The target is the chemotaxis protein CheW.

Target sequence: MTNQVAAQIDAAAAGSNQMLTFTLGDETYGVDILRVQEIRGWQPVTRIPQAPSHVLGVLNLRGSIVPIVDLRMRFNLQHAEYTPLTVIIVLSVQSPIGRRDFGVVVDGVSDVIDVAANDVKPAPEFGAHVSTEFIEGLAAVSGRMVMLLDIDQLIGADVTGVALNPAA

Starting binder: DYMYTFFQIAKGMQRSGGKNLEEYYRRLERLLEEMEREADTPDDRRELRIAKRLLRKFKRRLERRQ

The two are predicted to dock like this:
Amino acid sequence: MTNQVAAQIDAAAAGSNQMLTFTLGDETYGVDILRVQEIRGWQPVTRIPQAPSHVLGVLNLRGSIVPIVDLRMRFNLQHAEYTPLTVIIVLSVQSPIGRRDFGVVVDGVSDVIDVAANDVKPAPEFGAHVSTEFIEGLAAVSGRMVMLLDIDQLIGADVTGVALNPAA
Amino acid sequence: DYMYTFFQIAKGMQRSGGKNLEEYYRRLERLLEEMEREADTPDDRRELRIAKRLLRKFKRRLERRQ
Repeated sequence: MTNQVAAQIDAAAAGSNQMLTFTLGDETYGVDILRVQEIRGWQPVTRIPQAPSHVLGVLNLRGSIVPIVDLRMRFNLQHAEYTPLTVIIVLSVQSPIGRRDFGVVVDGVSDVIDVAANDVKPAPEFGAHVSTEFIEGLAAVSGRMVMLLDIDQLIGADVTGVALNPAA
Repeated sequence: DYMYTFFQIAKGMQRSGGKNLEEYYRRLERLLEEMEREADTPDDRRELRIAKRLLRKFKRRLERRQ
């Protein structure tokens, strides 16, 4: 048994992240699969009065109240239709006040891919309508371009007020 | 909570660094069989379709790794 070769293979696998990819419009995005708690088909949610428009409301998941954010609306996309492909991806997000679950509405789940850290390129800022502060980088995997989301920055920046406001 | 369990298994597979992939696939397949036996609403069937598609994607990953 070649322990050194096995260790090299294990280190390469540990240095790459398996990403769940999904679509928003014509674009493909990815999140670390270790952050995914579940995927559900779209369902109507309980509205939060006076929340930002992209914060659709909450769901009760296993006793926890989970805020639901529509990423199509968050990114100001023109098409926020609900179809049989529309899903809610429940993500574990790290915030200054701890780990929280958030659901994100996307147009559909695409694939699971492997992305090595050194294959991630900086996102270009030319003409971009999605703020690059929410994009960790770009990966070209199997001929597809995937925008890797920084979900901690994305969710923490906008919906922290929802999580912090109501009870206070 | 079949989808929650599905992703707990998938995350275990990722954390294993590629070890015991066939065992993880077998666990996912057994979970899908239970989901299919107990699916009785449109939402259950939709989630089953999603899980089946994702398992096919995981299996393609195994084929590409071999």

Nothing here is measured: all structures and effects on binding are computed predictions.

## Candidate 1

Q: Should the binder substitutions Lys11→Pro/Arg46→Gln go into affinity maturation?

A: No; they are predicted to undermine binding severely. In the parent, the best design so far, Lys11 touches target Ile33 and Leu34 and hydrogen-bonds to Gln37 and the Val36 backbone. Binder Arg46 bonds to the backbone of target Pro84 and Thr86. The candidate has no reliable placement. Proline may disrupt helix 1, but the two effects cannot be separated.

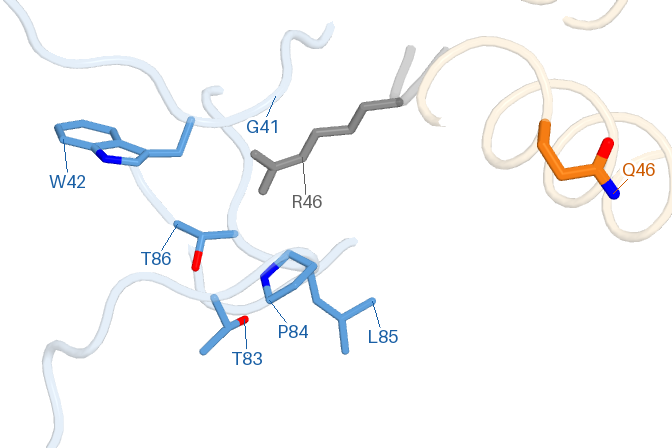
Arg46→Gln overlaid on the parent's pose near target Gly41, Pro84 and Thr86, with the old side chain gray, the new one orange and target residues blue. Each close-up shows one of several predicted models, with close polar atoms joined by dashes; a bond that most other predictions lack is treated as absent in the text.

## Candidate 2

Q: What is the expected effect of Lys11→Pro/Lys57→Arg?

A: It is expected to diminish binding greatly. Lys57, in helix 3, rests against target Asp111, and arginine keeps its charge, yet the docking is again uncertain. Suspicion falls on the shared proline, which lacks the backbone hydrogen a helix needs. The starting design remains the parent.

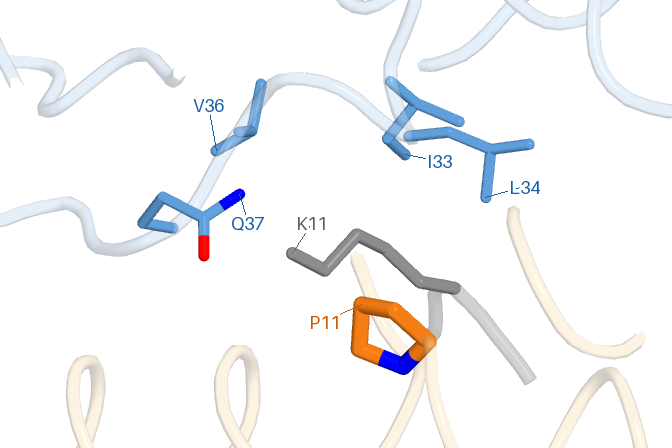
Lys11→Pro beside target Ile33, Leu34, Val36 and Gln37.

## Candidate 3

Q: What is the binding outcome of Arg64→Ala?

A: No meaningful shift is predicted. Near the end of helix 3, neither side chain keeps hold of the target, so there is probably little to lose or gain. The parent keeps arginine.

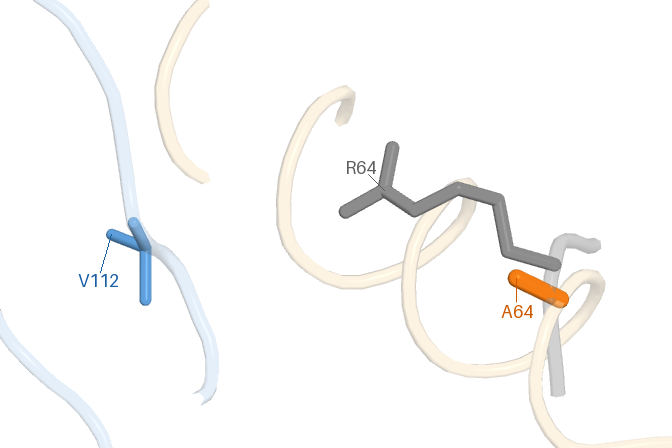
Arg64→Ala, shown with target Val112.

## Candidate 4

Q: Is Gly17→Tyr harmful or helpful to the complex?

A: Very harmful, by prediction, and it is dropped. This loop glycine only grazes target Ala13, and with tyrosine no dependable pose emerges. The loop may need glycine's flexibility or lack room for a ring.

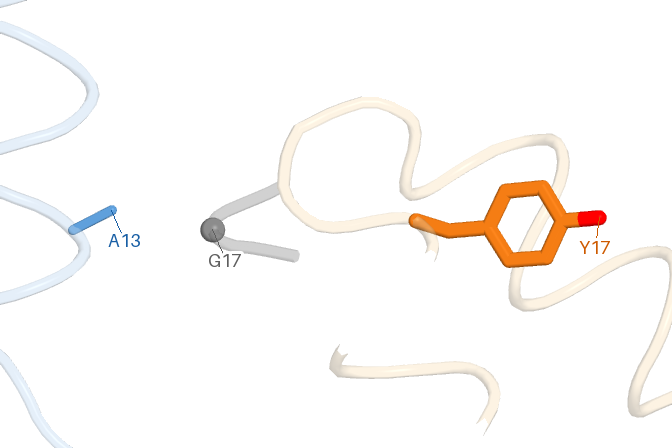
Gly17→Tyr overlaid on the parent's pose near target Ala13.

## Candidate 5

Q: How would Asp43→Val/Arg46→Gln change the interaction?

A: It would strengthen predicted binding, and this becomes the parent. Asp43 has no lasting contact, whereas valine nestles against target Gly41, Leu85 and Val87, a patch suited to a nonpolar group. Gln46 trades arginine's contacts for packing against target Leu85 and Val109 and a bond to the Val109 backbone.

The binder also shifts. Its Arg49 bonds to the target's Ser110 backbone, and its Ile50 leaves target Ile39 for Leu20 and Asp111. Binder Phe58 and Arg61 part from target Ile33 and Gln18, respectively. Neither substitution can be credited alone.

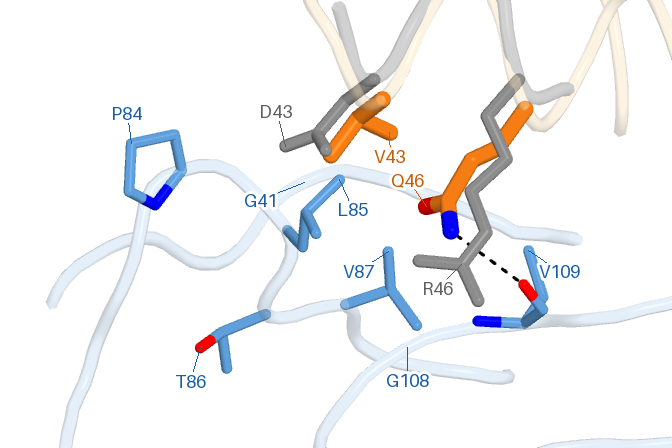
Asp43→Val/Arg46→Gln near target Gly41, Leu85, Val87 and Val109, with the old binder overlaid on the new pose.

## Candidate 6

Q: Should Asp1→Ser go into affinity maturation?

A: Yes; it is predicted to boost binding and is carried forward. At the binder's N-terminus, aspartate forms a salt bridge with target Arg62 but sits close to the negative Glu38. Serine gives up the bridge and hydrogen-bonds to Glu38. Replacing repulsion with a bond apparently outweighs the loss.

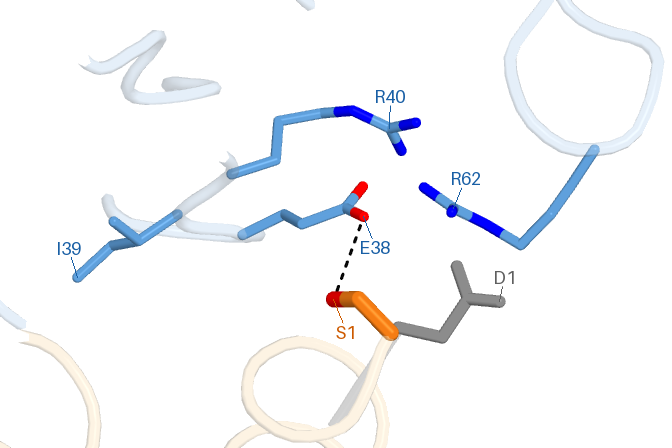
Asp1→Ser beside target Glu38 and Arg62.

## Candidate 7

Q: What effect is expected from Lys11→Ser?

A: It is expected to diminish binding, so lysine stays. The parent's Lys11 hydrogen-bonds to target Gln37, while serine, probably too short, holds nothing steadily. Binder Gln14 gains target Leu34, but binder Met3 loses target Ile39, and binder Pro42 loses target Pro84 and Leu85.

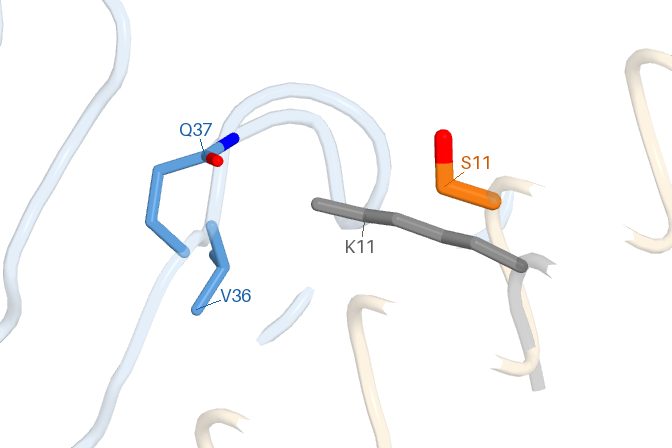
Lys11→Ser near target Val36 and Gln37.

## Candidate 8

Q: What is the binding outcome of Glu47→Tyr?

A: A large predicted reduction, so the parent stands. Glu47, in helix 3, only skims target Ile39, Arg40 and Gly41. Tyrosine packs against Ile39 and bonds to its backbone, and binder Gln14 gains a bond to target Gln18. However, binder Met3 and Phe7 lose target Ile39 and Glu38, respectively. The bulky ring may win its contacts at the expense of helix 1.

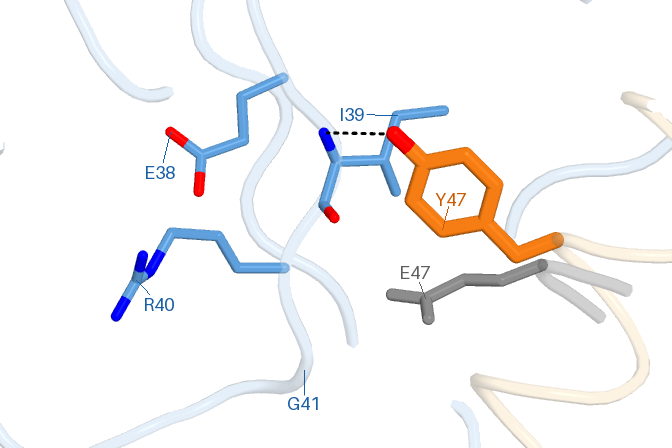
Glu47→Tyr beside target Ile39, Arg40 and Gly41.

## Candidate 9

Q: Does Tyr4→Leu harm or help the complex?

A: It is predicted to do considerable harm and is discarded. Both side chains reach from helix 1 to target Glu38 and Arg62, though binder Met3 loses target Ile39. These contacts hardly explain so large a drop. A flat ring with a polar tip may suit the charged pair better.

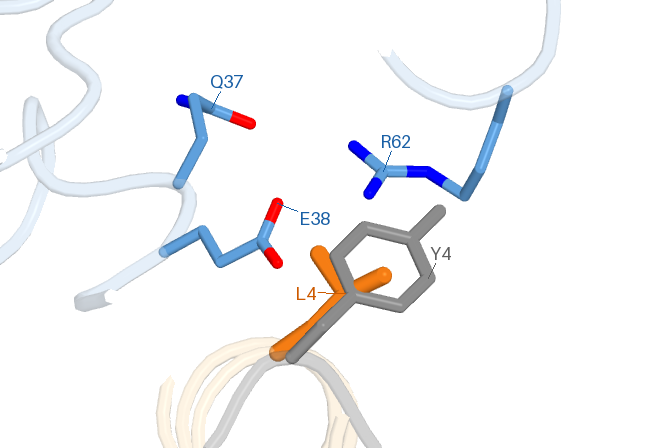
Tyr4→Leu beside target Glu38 and Arg62.

## Candidate 10

Q: How would Ile50→Thr change the interaction?

A: It would greatly weaken predicted binding, so isoleucine stays. From the middle of helix 3, Ile50 presses against target Leu20, Asp111 and Val112. Threonine merely brushes Leu20 and Val109, and is probably too small and polar to cover this largely hydrophobic surface.

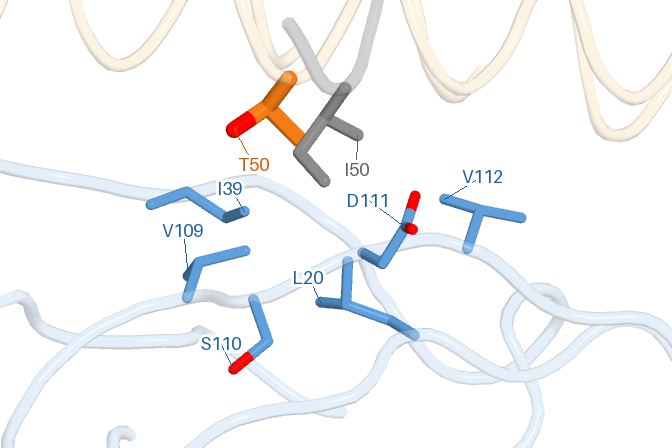
Ile50→Thr among target Leu20, Val109, Asp111 and Val112.

## Candidate 11

Q: Should Arg49→Val go into affinity maturation?

A: Optional; predicted binding is about the same, and the parent keeps arginine. Arg49 hydrogen-bonds to the backbone of target Ser110, a residue valine scarcely reaches. That bond seems to contribute little, perhaps because water can replace it.

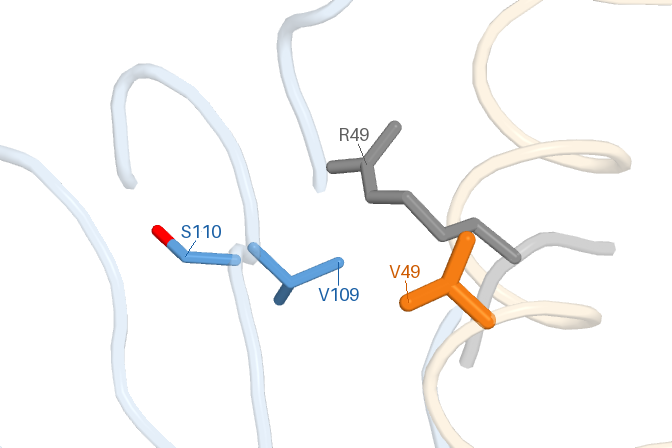
Arg49→Val near target Val109 and Ser110.

## Candidate 12

Q: What is the expected effect of Leu54→Phe?

A: It is expected to diminish binding and is not kept. Leu54, in helix 3, lies against target Ile33 and Val112, and phenylalanine exchanges Val112 for Gln18. Binder Arg61 gains target Gln18 and a salt bridge with Asp114, and binder Gln14 gains target Leu34, while binder Phe7 loses target Glu38. Despite the additions, leucine seems to fit the nonpolar pair better.

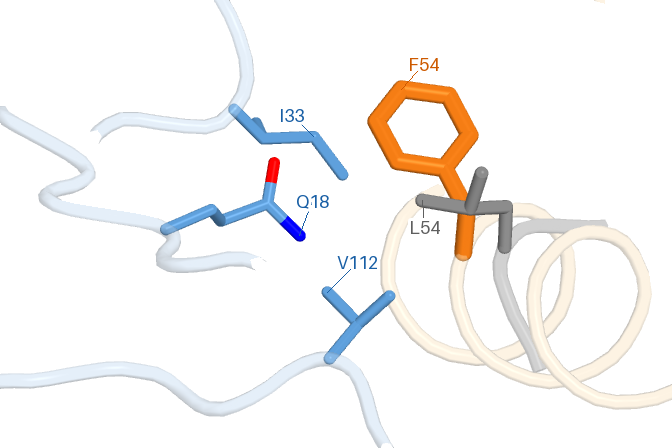
Leu54→Phe among target Gln18, Ile33 and Val112.

## Candidate 13

Q: What is the binding outcome of Phe7→Ala/Gln14→Tyr?

A: A steep predicted reduction, leaving the parent unchanged. In helix 1, Phe7 spans target Ile33 and Val36 through Ile39, while Gln14 only grazes target Leu34. The candidate cannot be placed reliably. Losing the broad ring contact is the likelier cause, although tyrosine may contribute.

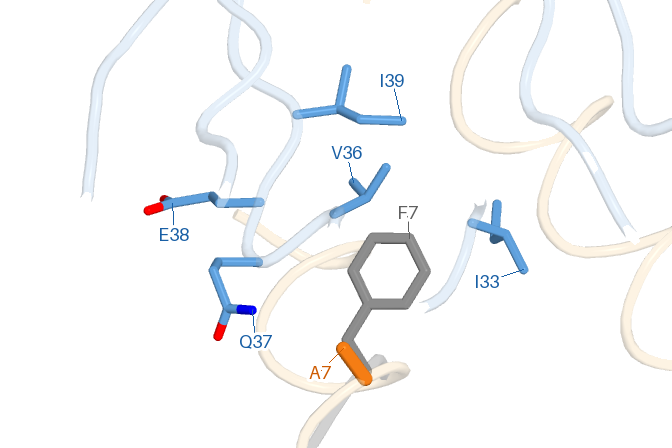
Phe7→Ala overlaid on the parent's pose near target Ile33 and Val36 through Ile39.

## Candidate 14

Q: Is Phe7→Leu harmful or helpful?

A: Harmful, by prediction, so phenylalanine stays. Leucine retains target Ile33 and Val36 but loses Gln37, Glu38 and Ile39. Hydrophobicity alone appears insufficient without the ring's reach.

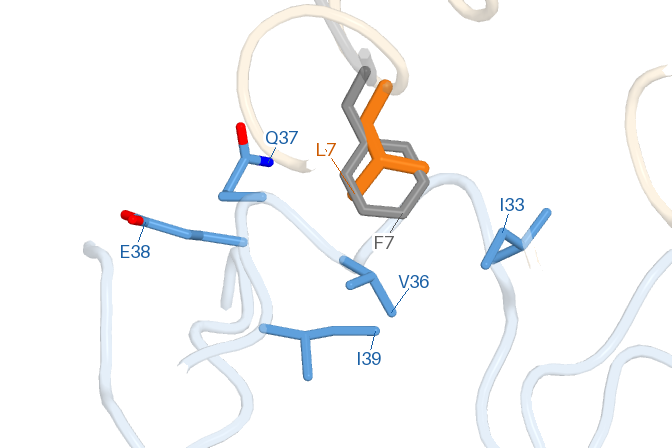
Phe7→Leu beside target Ile33 and Val36 through Ile39.

## Candidate 15

Q: How would Lys11→His change the interaction?

A: It would strengthen predicted binding, and histidine enters the parent. In place of lysine's bond to target Gln37, it packs against Leu34 and bonds to the Val36 backbone. Binder Gln14 also settles against target Leu34. A ring that can both pack and hydrogen-bond seems to supply what serine cannot.

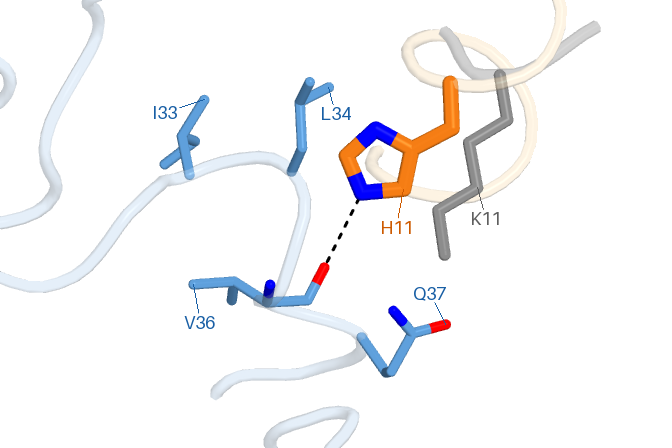
Lys11→His beside target Leu34, Val36 and Gln37.

## Candidate 16

Q: Should Lys57→Phe go into affinity maturation?

A: Optional; predicted binding is essentially unaffected, and lysine is retained. Lys57 now touches target Val112 and forms a salt bridge with Asp114. Phenylalanine loses the bridge but covers both residues, plus Gln18 and Ile113. The wider packing may roughly repay the lost charge pair.

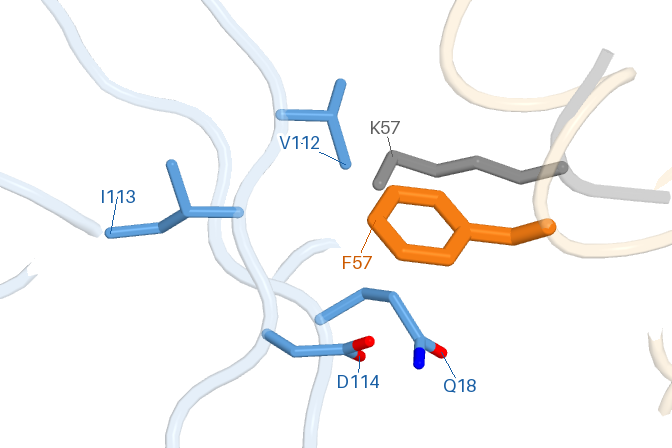
Lys57→Phe among target Gln18, Val112, Ile113 and Asp114.

## Candidate 17

Q: What effect is expected from Phe7→Ile?

A: It is expected to diminish binding sharply and is set aside. Isoleucine keeps target Val36 through Ile39 but misses Ile33, which binder Leu54 also loses. Leucine at position 7 keeps Ile33 and costs less, suggesting that this target residue matters especially. Of the side chains tried, only phenylalanine covers the whole patch.

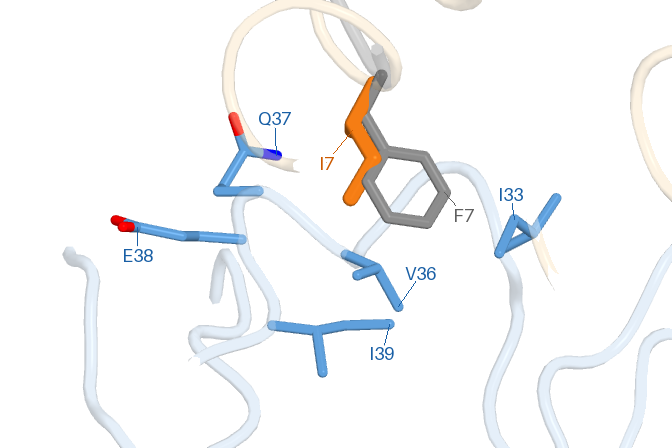
Phe7→Ile beside target Ile33 and Val36 through Ile39.

## Candidate 18

Q: What is the binding outcome of Glu47→Gln?

A: A predicted improvement, making this the parent. Where glutamate makes only glancing contact, glutamine packs against target Ile39 and bonds to its backbone. Binder Gln46 and Arg49 gain backbone bonds to target Leu85 and Val109, respectively, and binder Ile50 regains target Ile39, though binder Val43 loses target Leu85. Tyrosine makes the same Ile39 contacts, so glutamine's advantage may be making them without displacing helix 1.

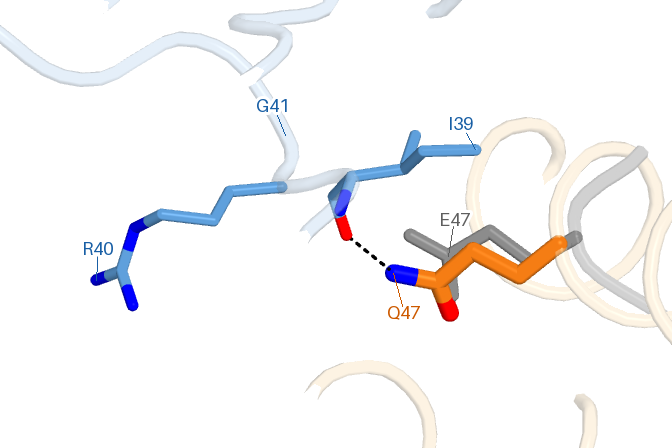
Glu47→Gln beside target Ile39, Arg40 and Gly41.

## Candidate 19

Q: Does Gln46→Asn harm or help the complex?

A: It is predicted to harm it, so glutamine stays. Gln46 packs against target Leu85 and Val109 and bonds to both backbones. Asparagine, one carbon shorter, keeps only the Val109 bond, suggesting that length is needed to bridge them. Binder Val43 regains target Leu85, and binder Arg53 swaps packing against target Val112 for a backbone bond, but binder Arg49 and Ile50 lose their recently gained contacts.

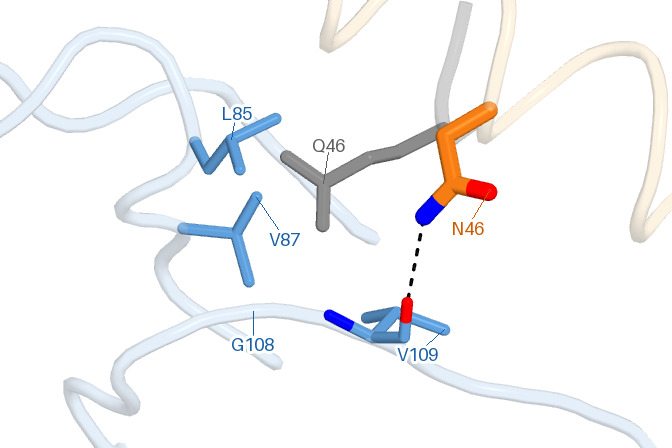
Gln46→Asn near target Leu85 and Val109.

## What the predictions favor

The best design is candidate 18, carrying Asp1→Ser/Lys11→His/Asp43→Val/Arg46→Gln/Glu47→Gln. It is predicted to bind far better than the start, with a confidently modelled interface.

Final binder: SYMYTFFQIAHGMQRSGGKNLEEYYRRLERLLEEMEREADTPVDRQQLRIAKRLLRKFKRRLERRQ

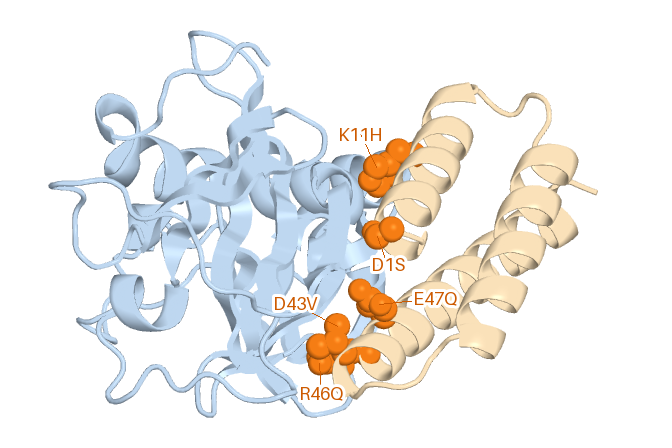
The final complex, with the target pale blue, the binder pale orange and side chains that differ from the start as orange spheres.

On the binder's helix 1, the predictions favor Phe7 across target Ile33 and Val36 through Ile39, Tyr4 against target Glu38 and Arg62, and His11 for packing and backbone bonding at target Leu34 and Val36. Position 1 prefers a neutral hydrogen-bond donor beside target Glu38.

On helix 3, they favor nonpolar Ile50 and Leu54 over target Leu20, Ile33 and Val112. Glutamines at 46 and 47 supply neutral amides long enough to reach the target backbone at Leu85, Val109 and Ile39. Binder Val43 suits target Gly41 and Val87, although it is tested only alongside Gln46. Binder positions 49, 57 and 64 tolerate the substitutions tried.

The predictions argue against proline or serine at binder position 11, aliphatic replacements at 4 and 7, smaller side chains at 46 and 50, and bulky rings at 17, 47 and 54.